The target is an HRDC domain-containing protein from Gammaproteobacteria, and the binder is a 67-residue minibinder built from three helices. Here are the two chains.

Target sequence: MHVRVFTLRFDPVTERFDDSAVVGFLADKEVLAIRDHFFVRDGVPYLTLVARYRTGVAPAPAAGRPAANRDDSWRELLTDADWPLFDTLRAWRGERAKQEGVPPYVICNNRQLAEIVKARPLTLAALGRIEGFGEAKLKKYGPDLLALVTGATPPHPAPQPEPGHAER

Starting design: DNFFAGMTPEEAREHLRRSLRELYAPKNGATPESLADSLLEAVDELAAALGPEGLQIADEVWQEVIA

Co-folded model of the target and the binder:
């Protein structure tokens, strides 16, 4: 299984995204899923597509569309009650990234942070079940992440004082 | 704050290449899907810092790393 990324820039003259390169690349592939990410920068819309596919092709489906398995945004993993912990982890990530001189996603991407909040791991082994958390990341960041998760959700002790109001 | 702000295209390309190769190293446990999630965060910053050239860098570096 393979993953290919395309980024399309909106053409304001034609008022379209030109997807001809995407269609051409995928025409002889079995497309398993396509994710999209829309954003605007300096007034220009962009569309990034992430395609999962296999090679070694059955005949291309003619006019049929691949089954678009839209991954929900990482925001959809989180309930309102999850946002205080998520923001705590994101603030920690931002500070650690500044200290190490790397982009924040090199430490953890937003989906990984959301999955940590959803799983509420209490051990390094549980944290290691999050996709993209190998032995090196667990050693380097695991203790900090577990301390932050444990501090936000006490496991068995008497209830701590209630935390402040959650932010959106 | 944009990590790529003020970089030349060559500097941004090298930083992105190094970052994605580090993440994709076997000991870090990335899959193509988790790496794509990380790239999506980078694409937004590259577009802001370098415009269309930043997007071309993202596409080219991705293909190089995942190959």
């Amino acid at each position: 299984m393979h993953v290919r990324v395309f980024t399309l820039r909106f053409d304001p003259v034609t008022e379209r995204f030109d997807d001809s390169a995407v269609v051409g690349f995928l025409a002889d592939k079995e497309v398993l899923a396509i994710r999209d990410h829309f954003f605007v920068r300096d007034g220009v819309p962009y569309l990034t597509l992430v395609a999962r596919y296999r090679t070694g092709v059955a005949p291309a489906p003619a006019a049929g569309r691949p089954a678009a398995n839209r991954d929900d945004s990482w925001r959809e993993l989180l309930t309102d009650a999850d946002w205080p912990l998520f923001d705590t982890l994101r603030a920690w990530r931002g500070e650690r990234a500044k200290q190490e001189g790397v982009p924040p996603y090199v430490i953890c991407n937003n989906r990984q942070l959301a999955e940590i909040v959803k799983a509420r791991p209490l051990t390094l082994a549980a944290l290691g079940r999050i996709e993209g958390f190998g032995e090196a990341k667990l050693k380097k960041y695991g203790p900090d992440l577990l301390a932050l998760v444990t501090g936000a959700t006490p496991p068995h002790p008497a209830p701590q004082p209630e935390p402040g109001h959650a932010e959106r | 704050d944009n990590f790529f702000a003020g970089m030349t295209p060559e500097e941004a390309r090298e930083h992105l290449r190094r970052s994605l190769r580090e993440l994709y190293a076997p000991k870090n446990g990335a899959t193509p899907e988790s790496l794509a999630d990380s790239l999506l965060e980078a694409v937004d910053e590259l577009a802001a810092a370098l415009g269309p050239e930043g997007l071309q860098i993202a596409d080219e570096v991705w293909q190089e790393v995942i190959a």

Every structure and every judgement of binding below is computed, from modelled complexes and how well their interfaces score, and nothing has been measured in a lab.

In the starting model, the binder's second helix does most of the work. One side of it faces target strands carrying R35, H37, F39, V50 and R52, and its S38, E41 and A42 meet target residues Y105, N109 and N110. Binder acids sit opposite target arginines: D37 by R35, E33 by R52, E41 by R93. The third helix adds L55 and W62 against target strand residues such as V5 and F39, while F3 in the binder's N-terminal loop rests on G101, V102 and P103. Each variant below changes one residue of the best design so far.

## D37->T

This mutation on helix 2 is predicted to diminish binding by a wide margin, so D37 stays. In the starting design, D37 forms a salt bridge with target R35 and lies against target R111. Threonine has no charge to offer either arginine, which probably explains much of the loss. The variant's complex is not modelled with confidence, so its new contacts can't be read.

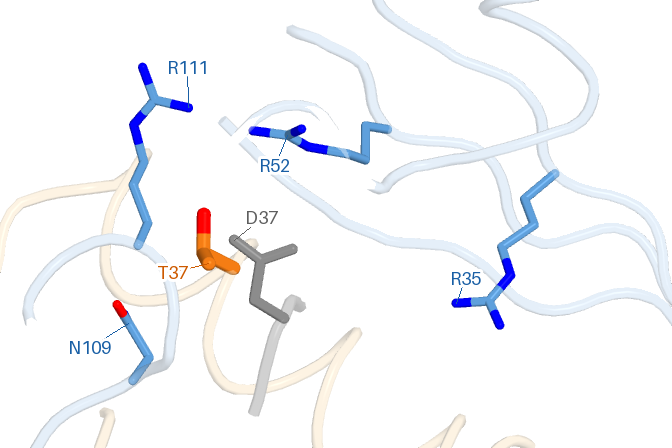
Close-up of D37->T, with the old side chain in gray, the new one in orange and target residues R35, R52, N109 and R111 in blue. Throughout, dashed lines are the polar contacts of just the one model drawn; the text goes by what most predictions agree on, which may be fewer bonds.

## S34->T

The S34->T variant scores about level with the best design so far and is not carried forward. S34, one turn before D37 on helix 2, uses its backbone to hydrogen-bond target N109. T34 keeps that bond and also rests against target E131. Elsewhere, binder D59 gains a salt bridge with target R4. Threonine is only slightly larger than serine and still polar, so a small effect is plausible.

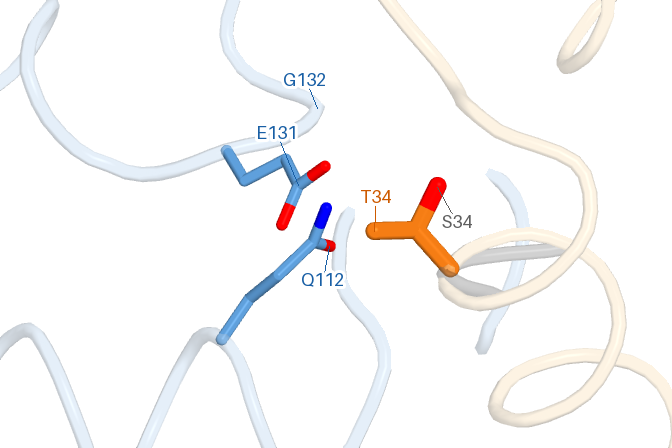
Close-up of S34->T beside target residues Q112, E131 and G132.

## A30->L

Swapping this loop alanine for leucine is expected to enhance affinity, and A30->L becomes part of the best design so far. A30 makes only slight contact with target G132. L30 reaches N109, Q112 and E131 as well, though still lightly. Nearby, binder T31 gains a backbone hydrogen bond to E131, while K27 and N28 lose theirs to E135 and G134. The longer greasy side chain may help by covering more of the target, but the contacts are too mixed to settle it.

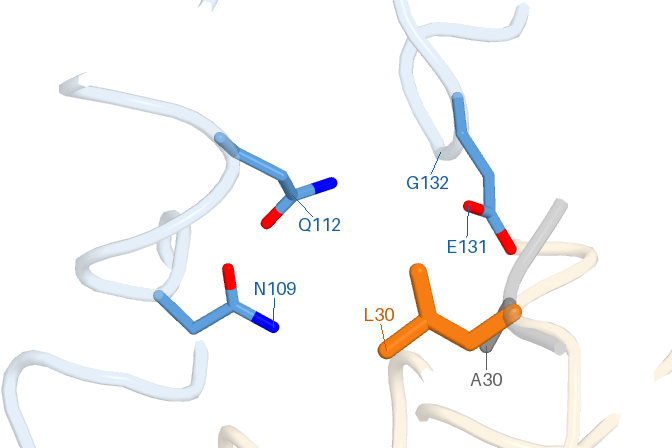
Close-up of A30->L with target residues N109, Q112, E131 and G132.

## Q63->D

Near the end of helix 3, this mutation underperforms in silico, and Q63 is kept. Q63 has only light contact with target R4 and V5. D63 forms a salt bridge with R4, which on paper looks like a gain. The contacts don't explain why the score falls; they show only that a new salt bridge here is not enough to raise it.

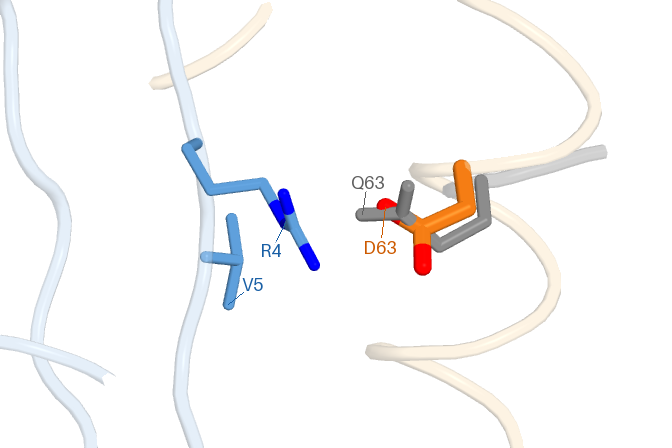
Close-up of Q63->D with target residues R4 and V5.

## S38->I

The S38->I variant is expected to be a much weaker binder, and serine stays. S38 sits mid-helix 2, against the ring of target Y105, and its side chain hydrogen-bonds target N109. Isoleucine is bulkier and cannot make that bond. Crowding is a likely part of the problem, but the model gives no trustworthy placement for the variant, so this remains an inference.

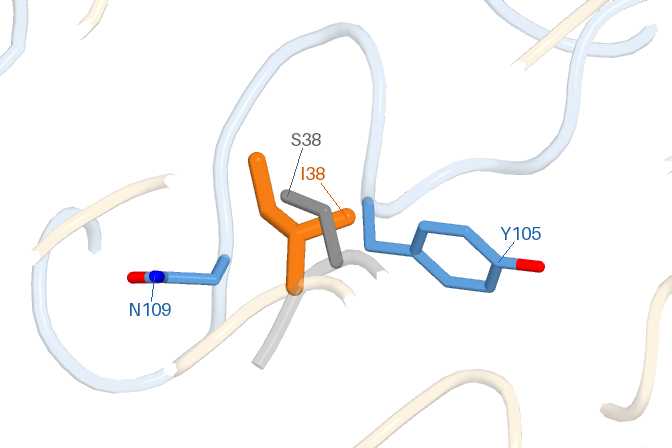
Close-up of S38->I with target residues Y105 and N109.

## P52->W

At the start of helix 3, this mutation is predicted to reduce affinity, and P52 remains. The proline rests on target Y46. W52 finds no lasting contact with the target, and the whole binder settles in a shifted pose. That shift brings binder F3 onto target P104 and S19 onto P103, with a hydrogen bond from S19 to Y105, but costs L23 its contact with V106. Tryptophan is far larger than proline and may simply not fit in the original arrangement.

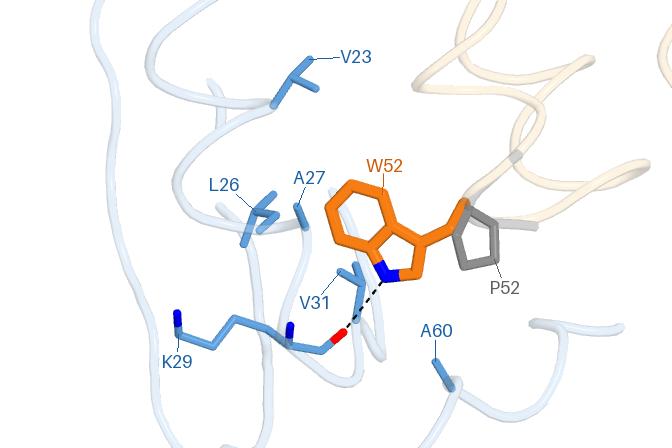
Close-up of P52->W, with the old binder laid onto the new pose and target residues V23, L26, A27, K29, V31 and A60 drawn.

## S34->D

This second change at position 34 is inferior by the score, and by a lot, so S34 stays. In the best design so far, S34 hydrogen-bonds target N109 through both its backbone and its side chain. Aspartate brings a negative charge to a spot close to target E131, also negative, and repulsion is a reasonable suspect. Neutral threonine at the same position costs nothing. The aspartate variant's own pose is too uncertain to confirm the idea.

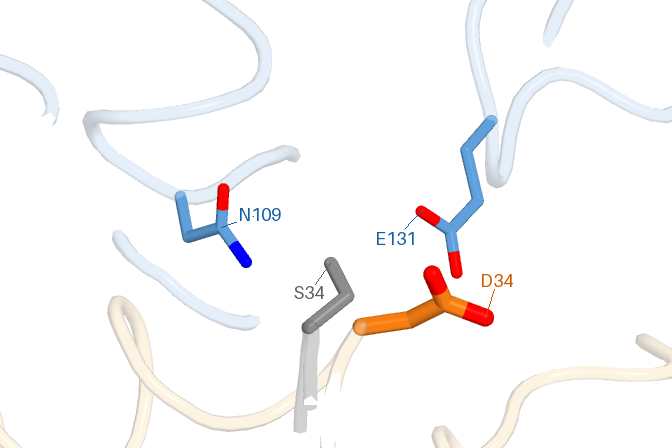
Close-up of S34->D, with the variant laid onto the earlier design's pose, near target residues N109 and E131.

## E41->Q

Replacing this helix 2 glutamate is predicted to diminish binding severely, and E41 is retained. E41 is a busy residue: it forms a salt bridge with target R93, lies against Y105, N109 and N110, and hydrogen-bonds N110, including its backbone. Glutamine is almost the same size but neutral. Losing the charge opposite R93 is therefore the likeliest cause, although no reliable contacts are available for the variant.

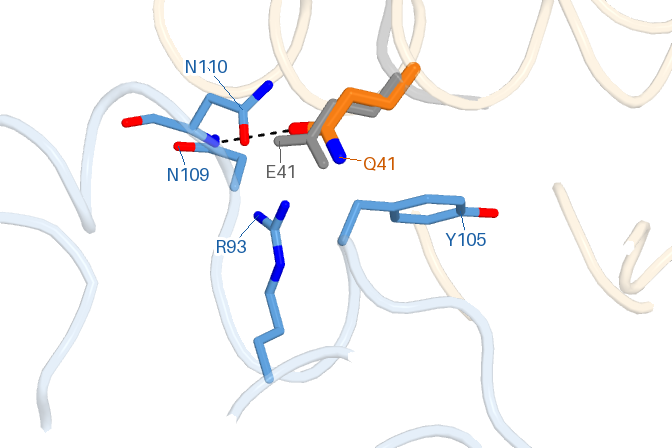
Close-up of E41->Q with target residues R93, Y105, N109 and N110.

## F4->Y

The F4->Y variant outperforms the best design so far in silico and takes its place, carrying A30->L with it. F4, in the N-terminal loop, is only loosely near target Y105. Y4 hydrogen-bonds that tyrosine, and binder S19 also comes to rest on it. Tyrosine keeps the aromatic ring of phenylalanine and adds a hydroxyl, which probably accounts for the gain.

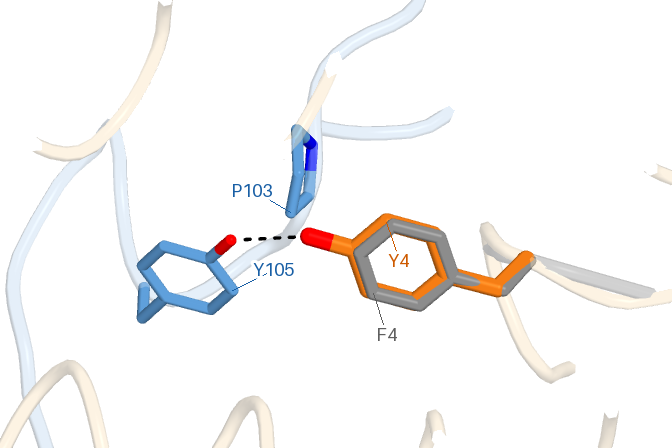
Close-up of F4->Y, with the old binder laid onto the new pose, near target residues P103 and Y105.

## S38->Q

Glutamine at position 38 is expected to make a far weaker binder, so S38 stays once more. The serine still lies against target Y105 and hydrogen-bonds N109. Glutamine is polar and could in principle form hydrogen bonds, so polarity alone does not seem to satisfy this site. Its extra length may be the trouble, as bulk may be for isoleucine. Again, the modelled pose is unreliable.

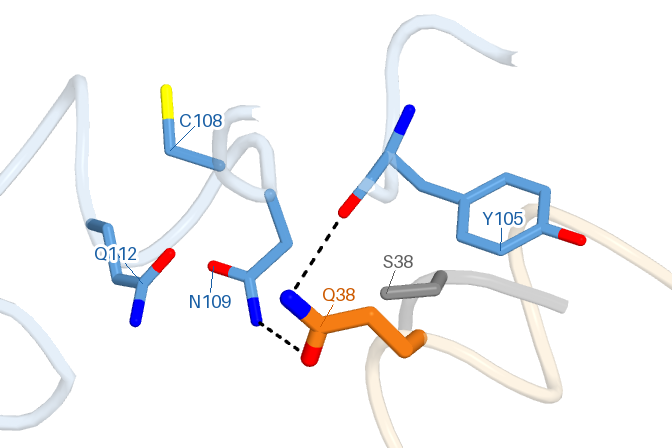
Close-up of S38->Q with target residues Y105, C108, N109 and Q112.

## L16->F

On helix 1, this mutation is predicted to reduce affinity, and L16 is kept. Both the leucine and the phenylalanine make only slight contact with target Y105, so the direct change is small. Around them, binder F3 gains P104, S19 gains P103 and L39 gains V3, while L23 loses V106, E41 loses Y105 and W62 loses V5. The larger ring may disturb its surroundings, but the contacts do not show a clear cause.

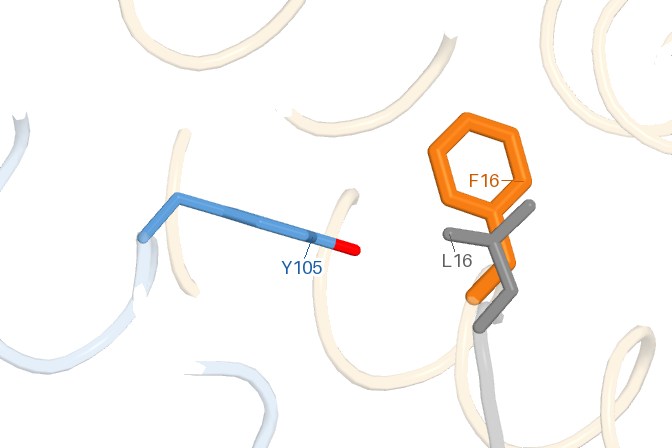
Close-up of L16->F with target residue Y105.

## L30->F

This variant revisits the loop leucine brought in earlier, and it is inferior by the score; L30 stays. L30 lightly contacts target Q112, E131 and G132. F30 sits more firmly against G132 but no longer reaches the other two. Phenylalanine's bulky, rigid ring may suit this spot less well than leucine's more flexible chain.

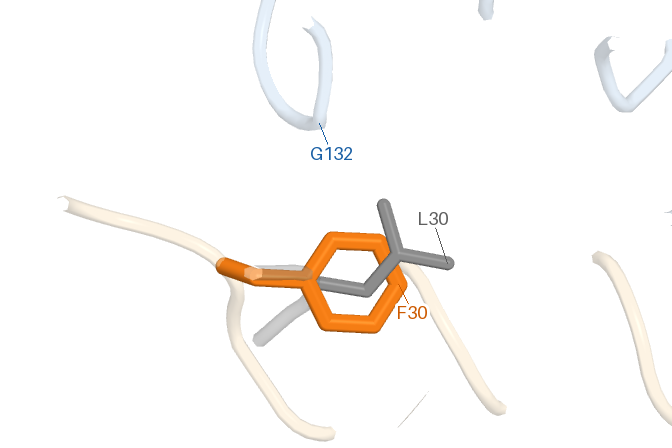
Close-up of L30->F, with the old binder laid onto the new pose, near target residue G132.

## E33->D

Shortening this helix 2 acid leaves predicted binding essentially unchanged, and E33 is kept. E33 has only slight contact with target R52 in the best design so far. D33 lies against target M1 instead. The negative charge is preserved, which may be why so little changes.

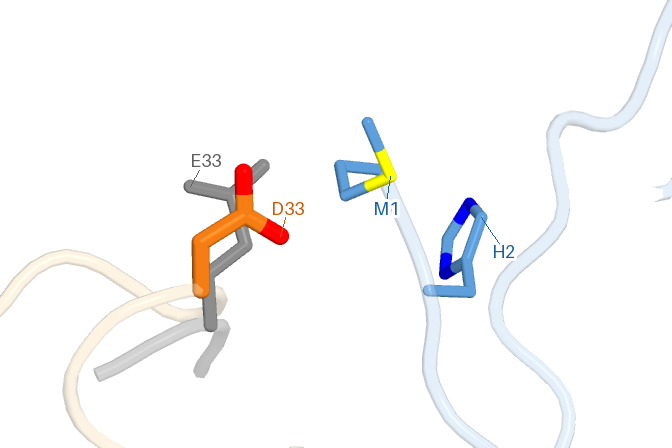
Close-up of E33->D with target residues M1 and H2.

## S38->L

Leucine at position 38 is predicted to diminish binding sharply, and the serine remains. As before, S38 has target Y105 alongside it and a side-chain hydrogen bond to N109. Leucine is both larger and unable to form that bond. Size is the plausible common thread with isoleucine and glutamine, but this variant also lacks a dependable pose.

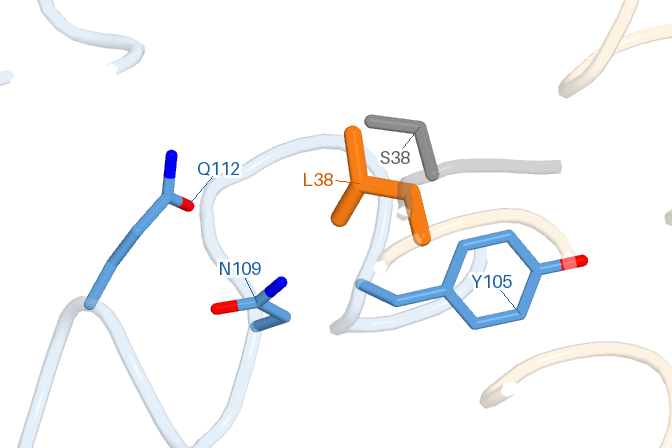
Close-up of S38->L with target residues Y105, N109 and Q112.

## Q56->E

This helix 3 mutation makes no real difference to the predicted affinity, and Q56 stays. Neither side chain has a lasting contact with the target. The binder's pose does shift, and binder W62 loses its contact with target V5, yet the score holds. A residue this far from the target would be expected to have little direct influence.

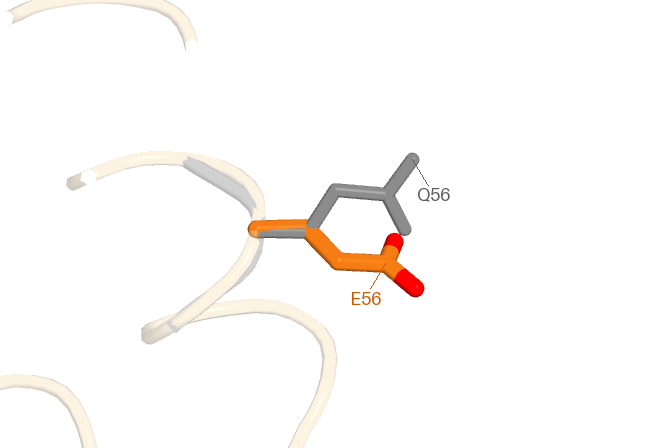
Close-up of Q56->E, with the old binder laid onto the new pose and no target residue near enough to draw.

## E41->D

The E41->D variant is on a par with the best design so far, which keeps its glutamate. D41 holds every contact E41 has: the salt bridge with target R93, the packing against Y105, N109 and N110, and the hydrogen bonds to N110. Set beside the neutral glutamine variant, this suggests that the negative charge matters more here than the exact length of the side chain.

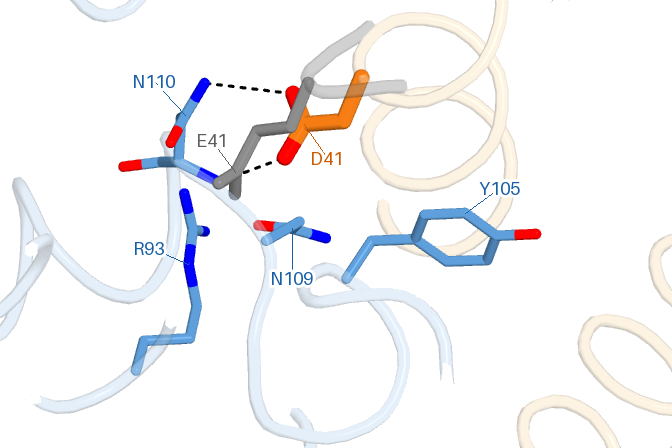
Close-up of E41->D with target residues R93, Y105, N109 and N110.

## S38->V

Valine at position 38 is expected to bind far more weakly, so S38 is unchanged. Valine is more compact than isoleucine, leucine or glutamine, but still larger than serine, and it cannot replace the side-chain hydrogen bond to target N109. The site beside Y105 may have little room to spare. No confident contacts exist to test that.

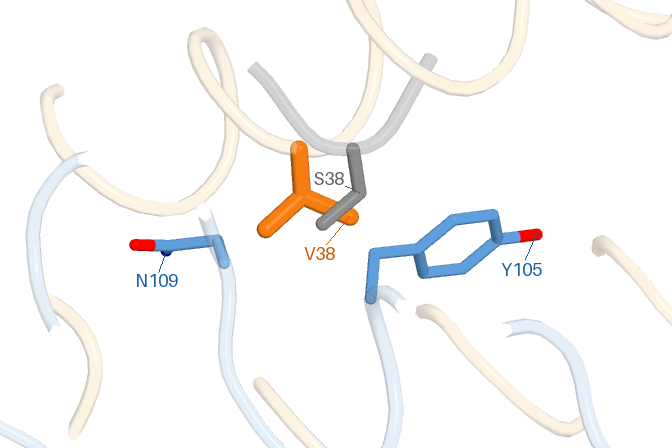
Close-up of S38->V with target residues Y105 and N109.

## L40->E

This helix 2 mutation is predicted to boost binding strongly, and it joins A30->L and F4->Y in the best design so far. L40 rests on target V50, with target arginines on either side. E40 keeps the contact with V50, lies against R35 and forms salt bridges with both R35 and R52. Binder E33 also gains a backbone hydrogen bond to R52, while W62 loses V5. Trading a greasy side chain for a negative one between two positive charges is the natural explanation.

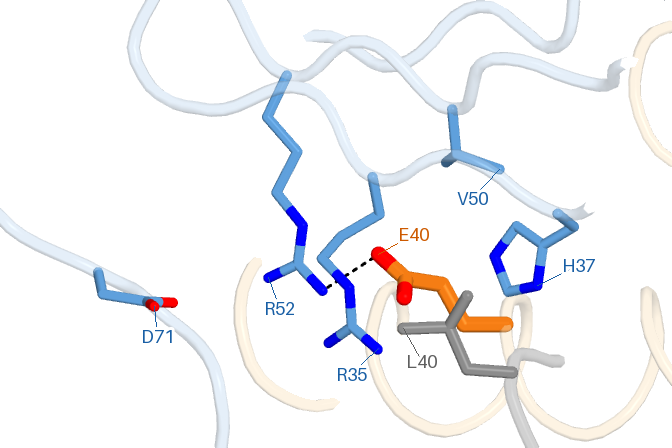
Close-up of L40->E with target residues R35, H37, V50, R52 and D71.

## L55->I

On helix 3, this mutation gives no clear change in predicted affinity, and L55 stays. L55 sits against target V5, F39 and T48. I55 keeps all three and adds T7, while binder D44 gains H37 and P52 loses R41. Leucine and isoleucine are close in size and equally greasy, so a near-tie makes sense.

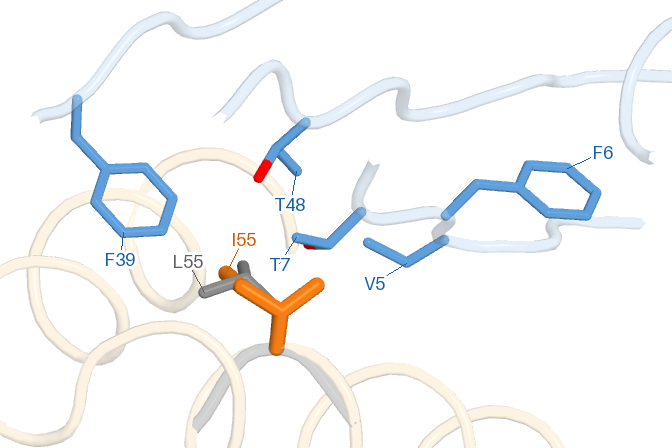
Close-up of L55->I with target residues V5, F6, T7, F39 and T48.

## The overall best

The best design overall carries three mutations from the start: F4->Y, A30->L and L40->E. It is expected to be a much stronger binder than the starting design, and its interface is modelled with confidence.

Final design: DNFYAGMTPEEAREHLRRSLRELYAPKNGLTPESLADSLEEAVDELAAALGPEGLQIADEVWQEVIA

In this model, E40 bridges target R35 and R52, D37 pairs with R52 and R111, and E41 holds R93. Y4 keeps its hydrogen bond to Y105. At the edges, binder D1 pairs with target K98 and D59 with R4.

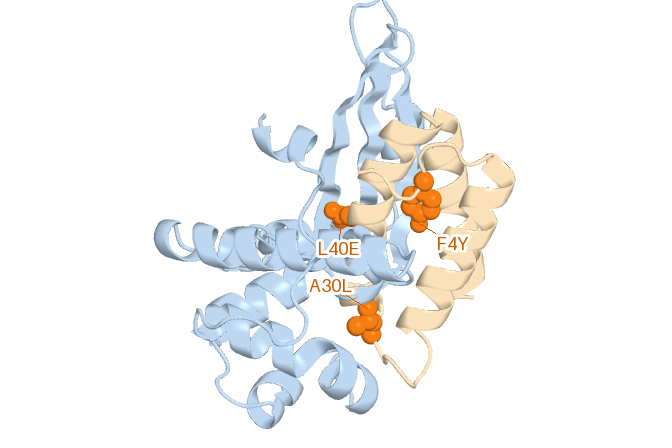
The whole final complex, with the target in pale blue, the binder in pale orange and the side chains that differ from the start shown as orange spheres.

## What this target wants from a binder

The predictions favor a helix that sets negative side chains against the target's arginines. Position 40 gains most from an acid, between R35 and R52. Position 41 also needs its charge, facing R93: aspartate does as well as glutamate, while neutral glutamine fails. D37 is best left acidic, since threonine there costs a great deal. Charge is no cure-all, though. A new acid at 63 scores worse despite its salt bridge with R4, and one at 34, near target E131, scores far worse.

Position 38, beside Y105 and N109, favors a small side chain that can hydrogen-bond. Serine is the only residue that holds up there; valine, isoleucine, leucine and glutamine all fail badly. Position 34 accepts serine or threonine.

Around these, the predictions favor tyrosine at 4, where it can hydrogen-bond Y105, and leucine at 30, ahead of both alanine and phenylalanine, though the reason is less clear. Position 55 wants a greasy side chain of middling size, with leucine and isoleucine equally good. Large aromatic replacements at 16 and 52 are best avoided. Positions 33 and 56 tolerate the single conservative change tried at each, so they look like less promising places to seek large gains.